Student: A loop arginine on this cyclophilin-like domain from Alphaproteobacteria meets a tyrosine, a leucine and a lysine of the starting nanobody. Here is the target: MWKSTLGAAAVALGLSGAAMAQEQISISSGWGDVTATLADNEAAEALLEMLPLTIDMRDHLRQEKTGYLPSDLPELARQRDFSTGTLGLWSSNHFVIYYSSGSVPAPGIIILGQVTGDVSIFDRPGNLTVELTRLE

And the nanobody: QVQLQESGGGLVQPGGSLRLSCAASGSITKILDNGWYRQAPGKQRELVAAIDEFDYTKYADSVKGRFTISRDNAKNTVYLQMNSLKPEDTAVYYCTADLEGDDDEYWGQGTQVTVSS

Computed backbone of the complex, before any changes:
């Protein structure tokens, strides 16, 4: 019997920390490389299918790096709160790396994953180009 | 090229106010974000406030409620109104600008703010 006793009102917030295998990616840049674990949802799966990607990112409000994906990801439940290391989707195609915590305006972000390395390499002003690749 | 110039720094008593200005000049396209940073002697440079092109703002916890960032897009100028100043606000203050289509972030030379009796 492999089902949880709690099923119904599953808010997507429980996607991290599960004992399930989750896909990992590398985020490489001229400022350094980090790894991230993708969330187990349709948007993160669609992102994975686009890899490898190169994304030109800019700093926004000294809380995040943001850049455009080449195509839209599937719509899912959104949330407004983010934490350090969150990978998010603003709108339908803005990929976001959060290096701080806080809240965004409505309608919020889709959670795509979590950086597992030192996200503070992005905690500086300026633009950079990142390459997203699958890990083995 | 774009150049940023701060003004409005100086010596002020605790509880006083100062208004910093930062004017951008040169080949200015669209300014996306402006920021104010400060660096006290022996400390790391820290963000004080940031504002984007839609006037969304972010403040360091240490200045919330006392400092206000604003900008005048027609003059390519960003401001920092500093009220209720404390000795721990003593630092060199730098402004920044990120421009659309430009990979570089621009920084001013800095202006000294000293809060002392």
């Amino acid at each position: 019997m492999w089902k949880s006793t709690l099923g119904a009102a599953a808010v997507a917030l429980g996607l991290s920390g599960a004992a399930m295998a989750q896909e990992q990616i590398s985020i490489s840049s001229g400022w350094g490389d980090v790894t991230a674990t993708l969330a187990d949802n349709e948007a993160a799966e669609a992102l994975l299918e686009m890899l490898p990607l190169t994304i030109d990112m800019r700093d926004h409000l000294r809380q995040e790096k943001t850049g455009y994906l080449p195509s839209d990801l599937p719509e899912l439940a959104r949330q407004r709160d983010f934490s350090t290391g969150t990978l998010g989707l603003w709108s339908s195609n803005h990929f976001v790396i959060y290096y701080s915590s806080g809240s965004v305006p409505a309608p919020g972000i889709i959670i795509l994953g979590q950086v597992t390395g030192d996200v503070s390499i992005f905690d500086r002003p300026g633009n950079l180009t990142v390459e997203l690749t699958r890990l083995e | 090229q774009v150049q940023l110039q701060e003004s409005g720094g100086g010596l002020v008593q605790p509880g006083g106010s100062l208004r910093l200005s930062c004017a951008a000049s040169g080949s200015i396209t669209k300014i996306l974000d402006n920021g104010w940073y400060r660096q006290a002697p022996g400390k790391q440079r820290e963000l004080v406030a940031a504002i984007d092109e839609f006037d969304y703002t972010k403040y360091a916890d240490s200045v919330k409620g006392r400092f206000t960032i604003s900008r005048d897009n027609a003059k390519n100028t960003v401001y920092l109104q500093m009220n209720s100043l404390k000795p721990e606000d003593t630092a060199v203050y730098y402004c920044t600008a990120d421009l659309e289509g430009d990979d570089d972030e621009y920084w001013g030379q800095g202006t000294q703010v000293t809060v002392s009796s």

Tutor: That is target R62, against binder Y37, L47 and K58, numbering sequentially along each chain. The site spans target R58 to Q63 and the P125–N127 loop. Every structure and binding outcome here is a model's prediction, not a measurement.

Student: What does A50Y+D102T do to the nanobody? A50 in CDR2 rests against target L61, and D102 in CDR3 grazes target N127.

Tutor: The pair is predicted to be damaging, and the model finds no reliable pose. Tyrosine may crowd L61, though either edit could be responsible.

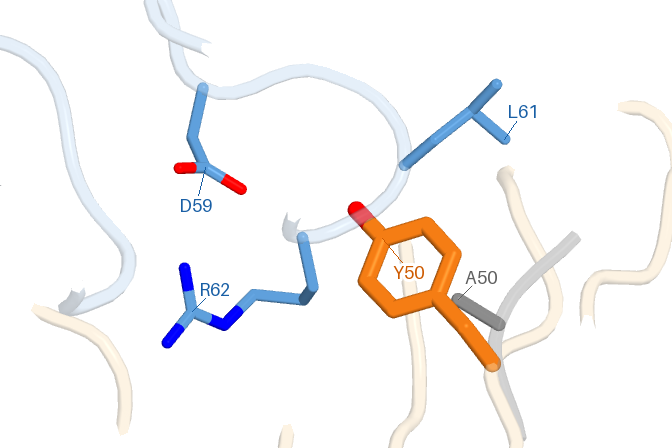
A50Y beside target D59, L61 and R62, with the old side chain gray, the new one orange and target residues blue. In every panel, a dashed line is a polar contact in that particular model; the text counts only contacts that most of the models share.

Student: And D52E? This CDR2 aspartate hydrogen-bonds to target H60 and contacts L61.

Tutor: It is expected to hurt. No convincing placement emerges. The charge is unchanged, so the extra carbon may carry the carboxylate past the histidine.

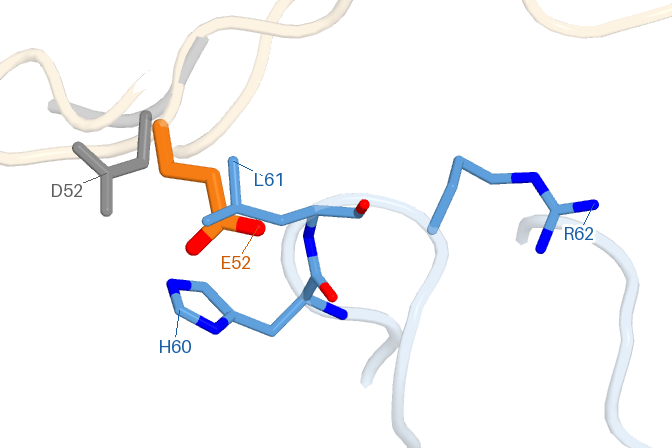
D52E overlaid on the earlier pose, with target H60, L61 and R62.

Student: Its neighbor I51 only brushes target L61. How about I51L?

Tutor: The calculation disfavors it and leaves the pose uncertain. So faint a contact doesn't explain that; perhaps isoleucine's branching supports CDR2's shape.

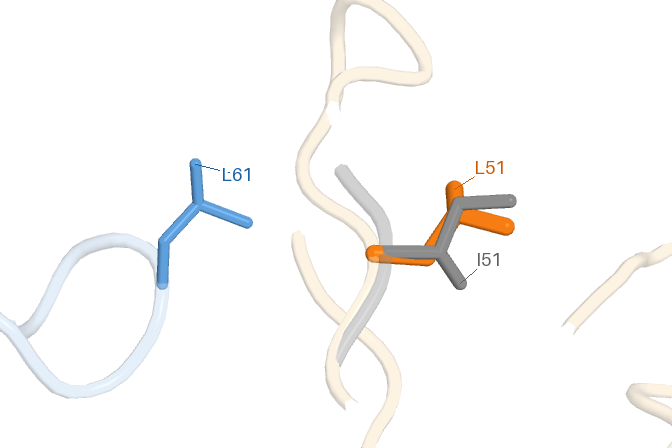
I51L overlaid on the earlier pose, with target L61.

Student: Take D55G+E105F. D55 in CDR2 has no lasting contact, while E105 in CDR3 lies against target P125.

Tutor: This design is more likely to bind, by the model, and becomes the incumbent. F105 still meets P125, and G55 stays clear of the target. A nonpolar ring may suit proline better than a carboxylate does, but glycine could also ease the CDR2 turn.

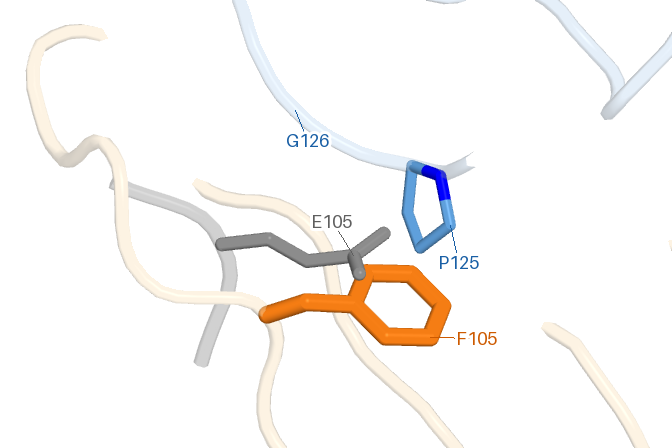
E105F with target P125 and G126.

Student: What about L32A+D103E? L32 in CDR1 leans on target R58, and D103 hydrogen-bonds to target N127.

Tutor: Together they are predicted to destabilize the complex. A32 scarcely reaches the arginine, and E103 has no consistent partner. Either lost contact could account for it.

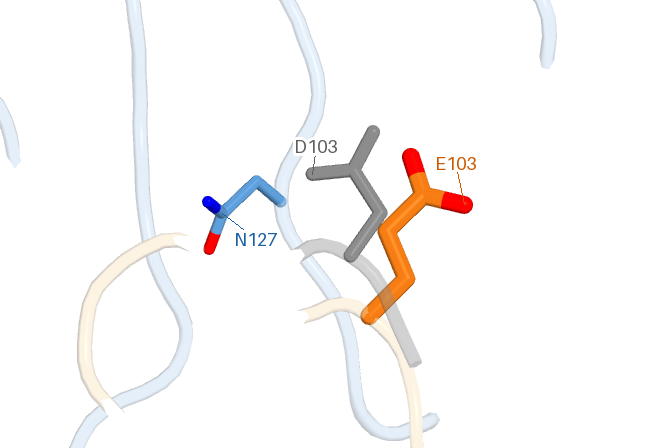
D103E with target N127.

Student: Binder K58, in CDR2, hydrogen-bonds to the backbone of target R62 and lies along Q63. What happens with K58R?

Tutor: It is predicted to be advantageous, giving a new incumbent. The arginine keeps those contacts and also bonds to the backbone of target L61. Its broad guanidinium group probably bridges neighboring carbonyls more readily than lysine's amine.

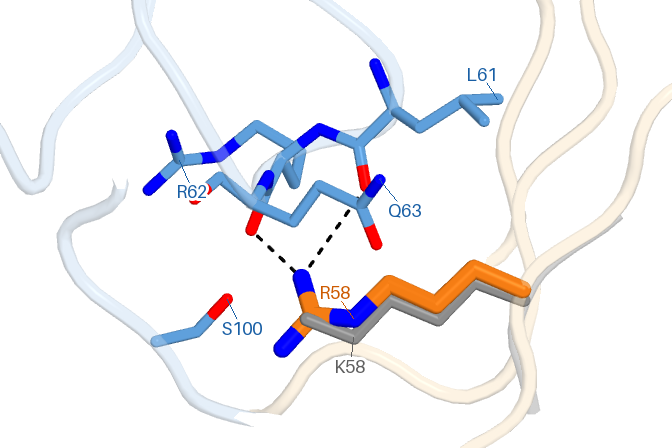
K58R with target L61, R62, Q63 and S100.

Student: Then D52W+R58I, replacing that binder arginine and the aspartate bonded to target H60?

Tutor: The calculation strongly disfavors it, with no trustworthy pose. Isoleucine's side chain cannot hydrogen-bond, and tryptophan may be too bulky beside H60. Their effects can't be separated.

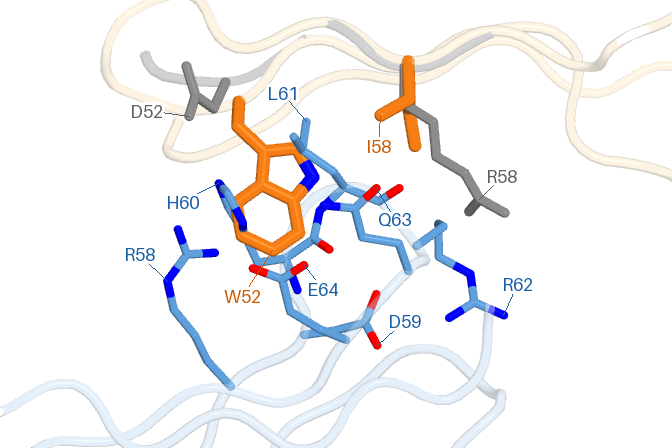
D52W+R58I overlaid on the earlier pose, with target R58 through E64.

Student: D33 in CDR1 forms a salt bridge with target R58 and a hydrogen bond to the L61 backbone. How does D33L fare?

Tutor: It is expected to hurt badly, and the nanobody finds no settled position. Leucine is similar in size but can make neither interaction, which suggests the carboxylate is an anchor.

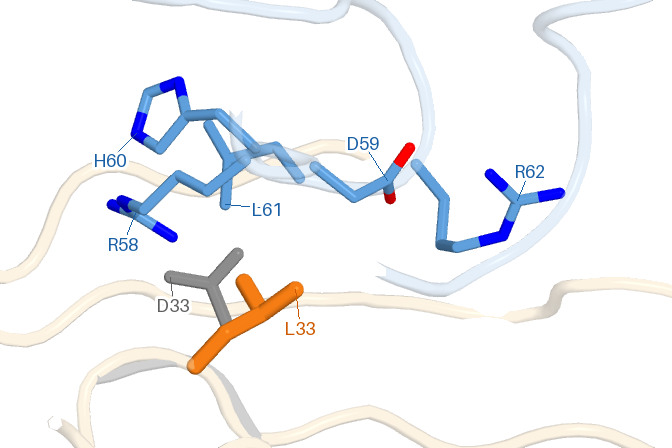
D33L overlaid on the earlier pose, with target R58 through R62.

Student: Consider I51S+D52H, changing the light touch on target L61 and the bond to H60.

Tutor: That design is far less likely to bind, by the model, and its pose is unresolved. Serine may undersupport CDR2, or histidine may fit poorly against H60, or both.

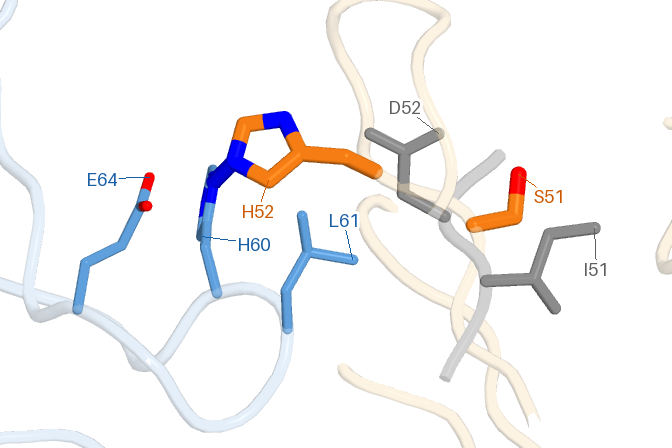
I51S+D52H with target H60, L61 and E64.

Student: And E53D, at a CDR2 position with no persistent target contact?

Tutor: It is predicted to be tolerated, with little change, so the incumbent stays. D53 also finds no partner, so length presumably matters little in this pose.

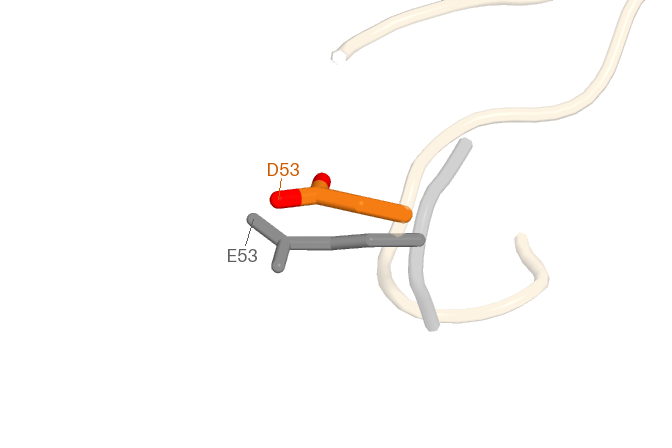
E53D, with no target residue near enough to draw.

Student: How about L32Y+R58N? L32 rests on target R58, while binder R58 engages target L61, R62 and Q63.

Tutor: The calculation rates it about level, and the incumbent stands. Y32 still covers the target arginine. N58 retains only the L61 backbone bond, while binder D52 picks up contact with L61. Gains may offset losses.

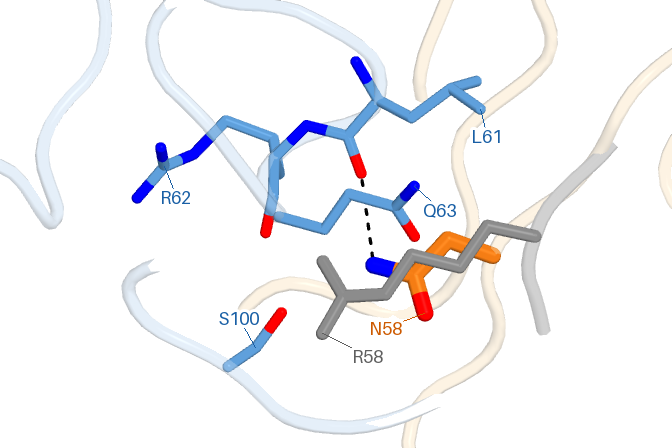
R58N with target L61, R62, Q63 and S100.

Student: What of T57S+F105A? T57 in CDR2 skims target L61, and F105 sits on P125.

Tutor: This is predicted to stabilize the complex and becomes the incumbent. Both new residues keep those contacts, but the pose shifts. Binder Y37 gains target P125 and A50 gains R62, while binder Y56 leaves target P105 and D33 comes near the like-charged target D59. Removing the ring may let the nanobody reseat, though serine could contribute.

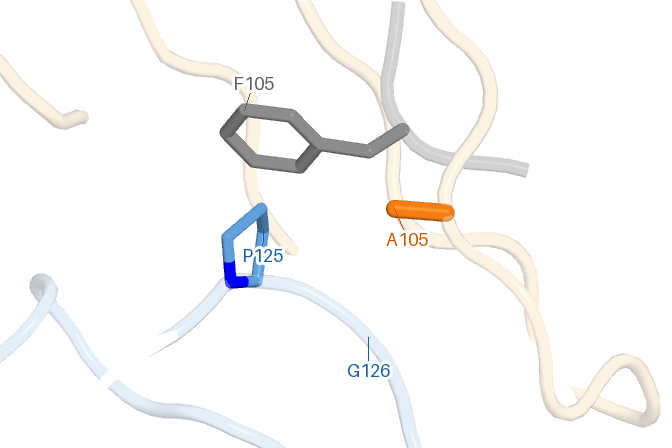
F105A with target P125 and G126.

Student: In this pose E53 has a salt bridge to target R58, and A105 touches P125. What about E53D+A105F?

Tutor: It is expected to hurt. D53 loses the bridge, F105 contacts target R62 as well as P125, and the pose moves again. Binder Y37 leaves P125 and L47 leaves R62, although Y56 regains target P105 and D103 gains a bond to N127. Glutamate's reach may matter now, or the ring may obstruct this seating.

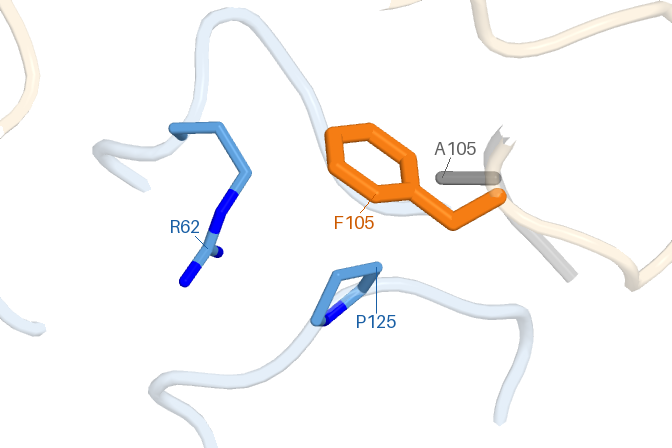
A105F with target R62 and P125, the old binder overlaid on the new pose.

Student: A50 now nestles against target L61 and R62. What does A50M do?

Tutor: The model makes it less likely to bind. Methionine touches the same residues and Y56 returns to target P105, but Y37 loses P125, D52 loses L61 and E53 loses its salt bridge. The longer side chain probably acts as a wedge.

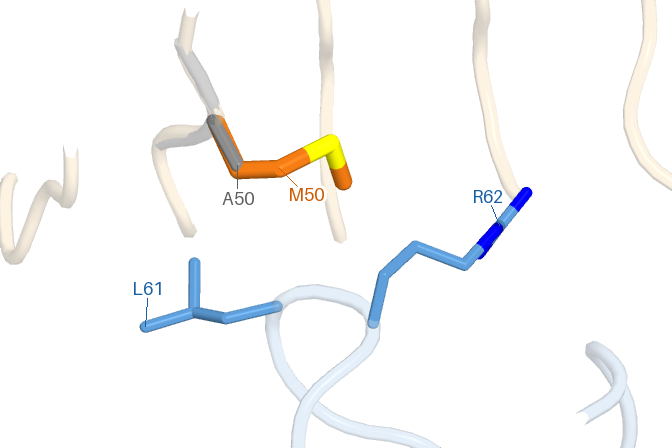
A50M with target L61 and R62, the old binder overlaid on the new pose.

Student: And A50Q+D103H? Besides that alanine, it changes D103, whose backbone bonds to the backbone of target N127.

Tutor: It is predicted to be severely damaging, with no dependable pose. Glutamine may crowd L61 and R62, and histidine could disturb CDR3; neither is isolated.

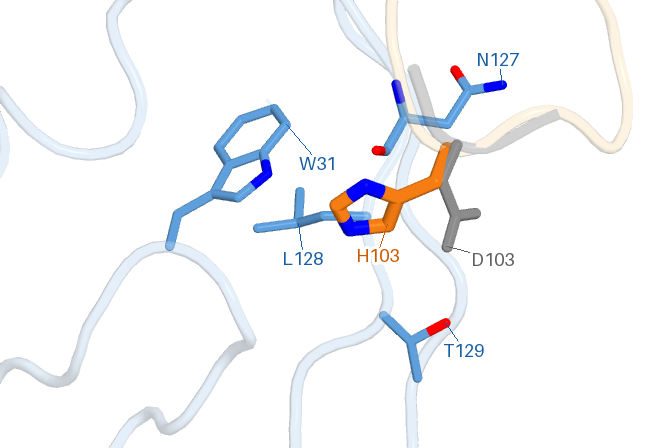
D103H overlaid on the earlier pose, with target W31, N127, L128 and T129.

Student: Which design comes out best overall?

Tutor: The one carrying D55G+T57S+K58R+E105A. The calculation favors it greatly over the start, though confidence in its interface is moderate: QVQLQESGGGLVQPGGSLRLSCAASGSITKILDNGWYRQAPGKQRELVAAIDEFGYSRYADSVKGRFTISRDNAKNTVYLQMNSLKPEDTAVYYCTADLEGDDDAYWGQGTQVTVSS

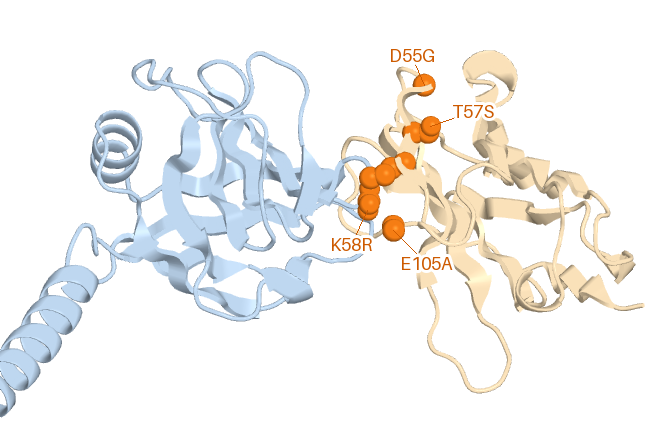
The final complex, target pale blue and binder pale orange, with side chains that differ from the start as orange spheres.

Student: So what does this target want from a binder?

Tutor: Around target R58 to Q63, the predictions favor short acids at binder 33 and 52, isoleucine at 51, and little bulk at 50. They prefer arginine to lysine at binder 58 for the exposed backbone, though asparagine passes alongside Y32. Target R58 appears to suit a sizeable side chain at binder 32 and, in the final pose, glutamate at 53. Binder Y37 and L47, never varied, flank target R62.

Target P125 is covered by binder Y37, T96, D98, A105 and W107, while L99, D102 and D103 hydrogen-bond with target N127. Alanine at 105 and aspartate at 103 are favored, on evidence from paired edits only. The predictions argue against enlarging binder 50 or 52, and against trading the carboxylate at 33 for a hydrophobic group.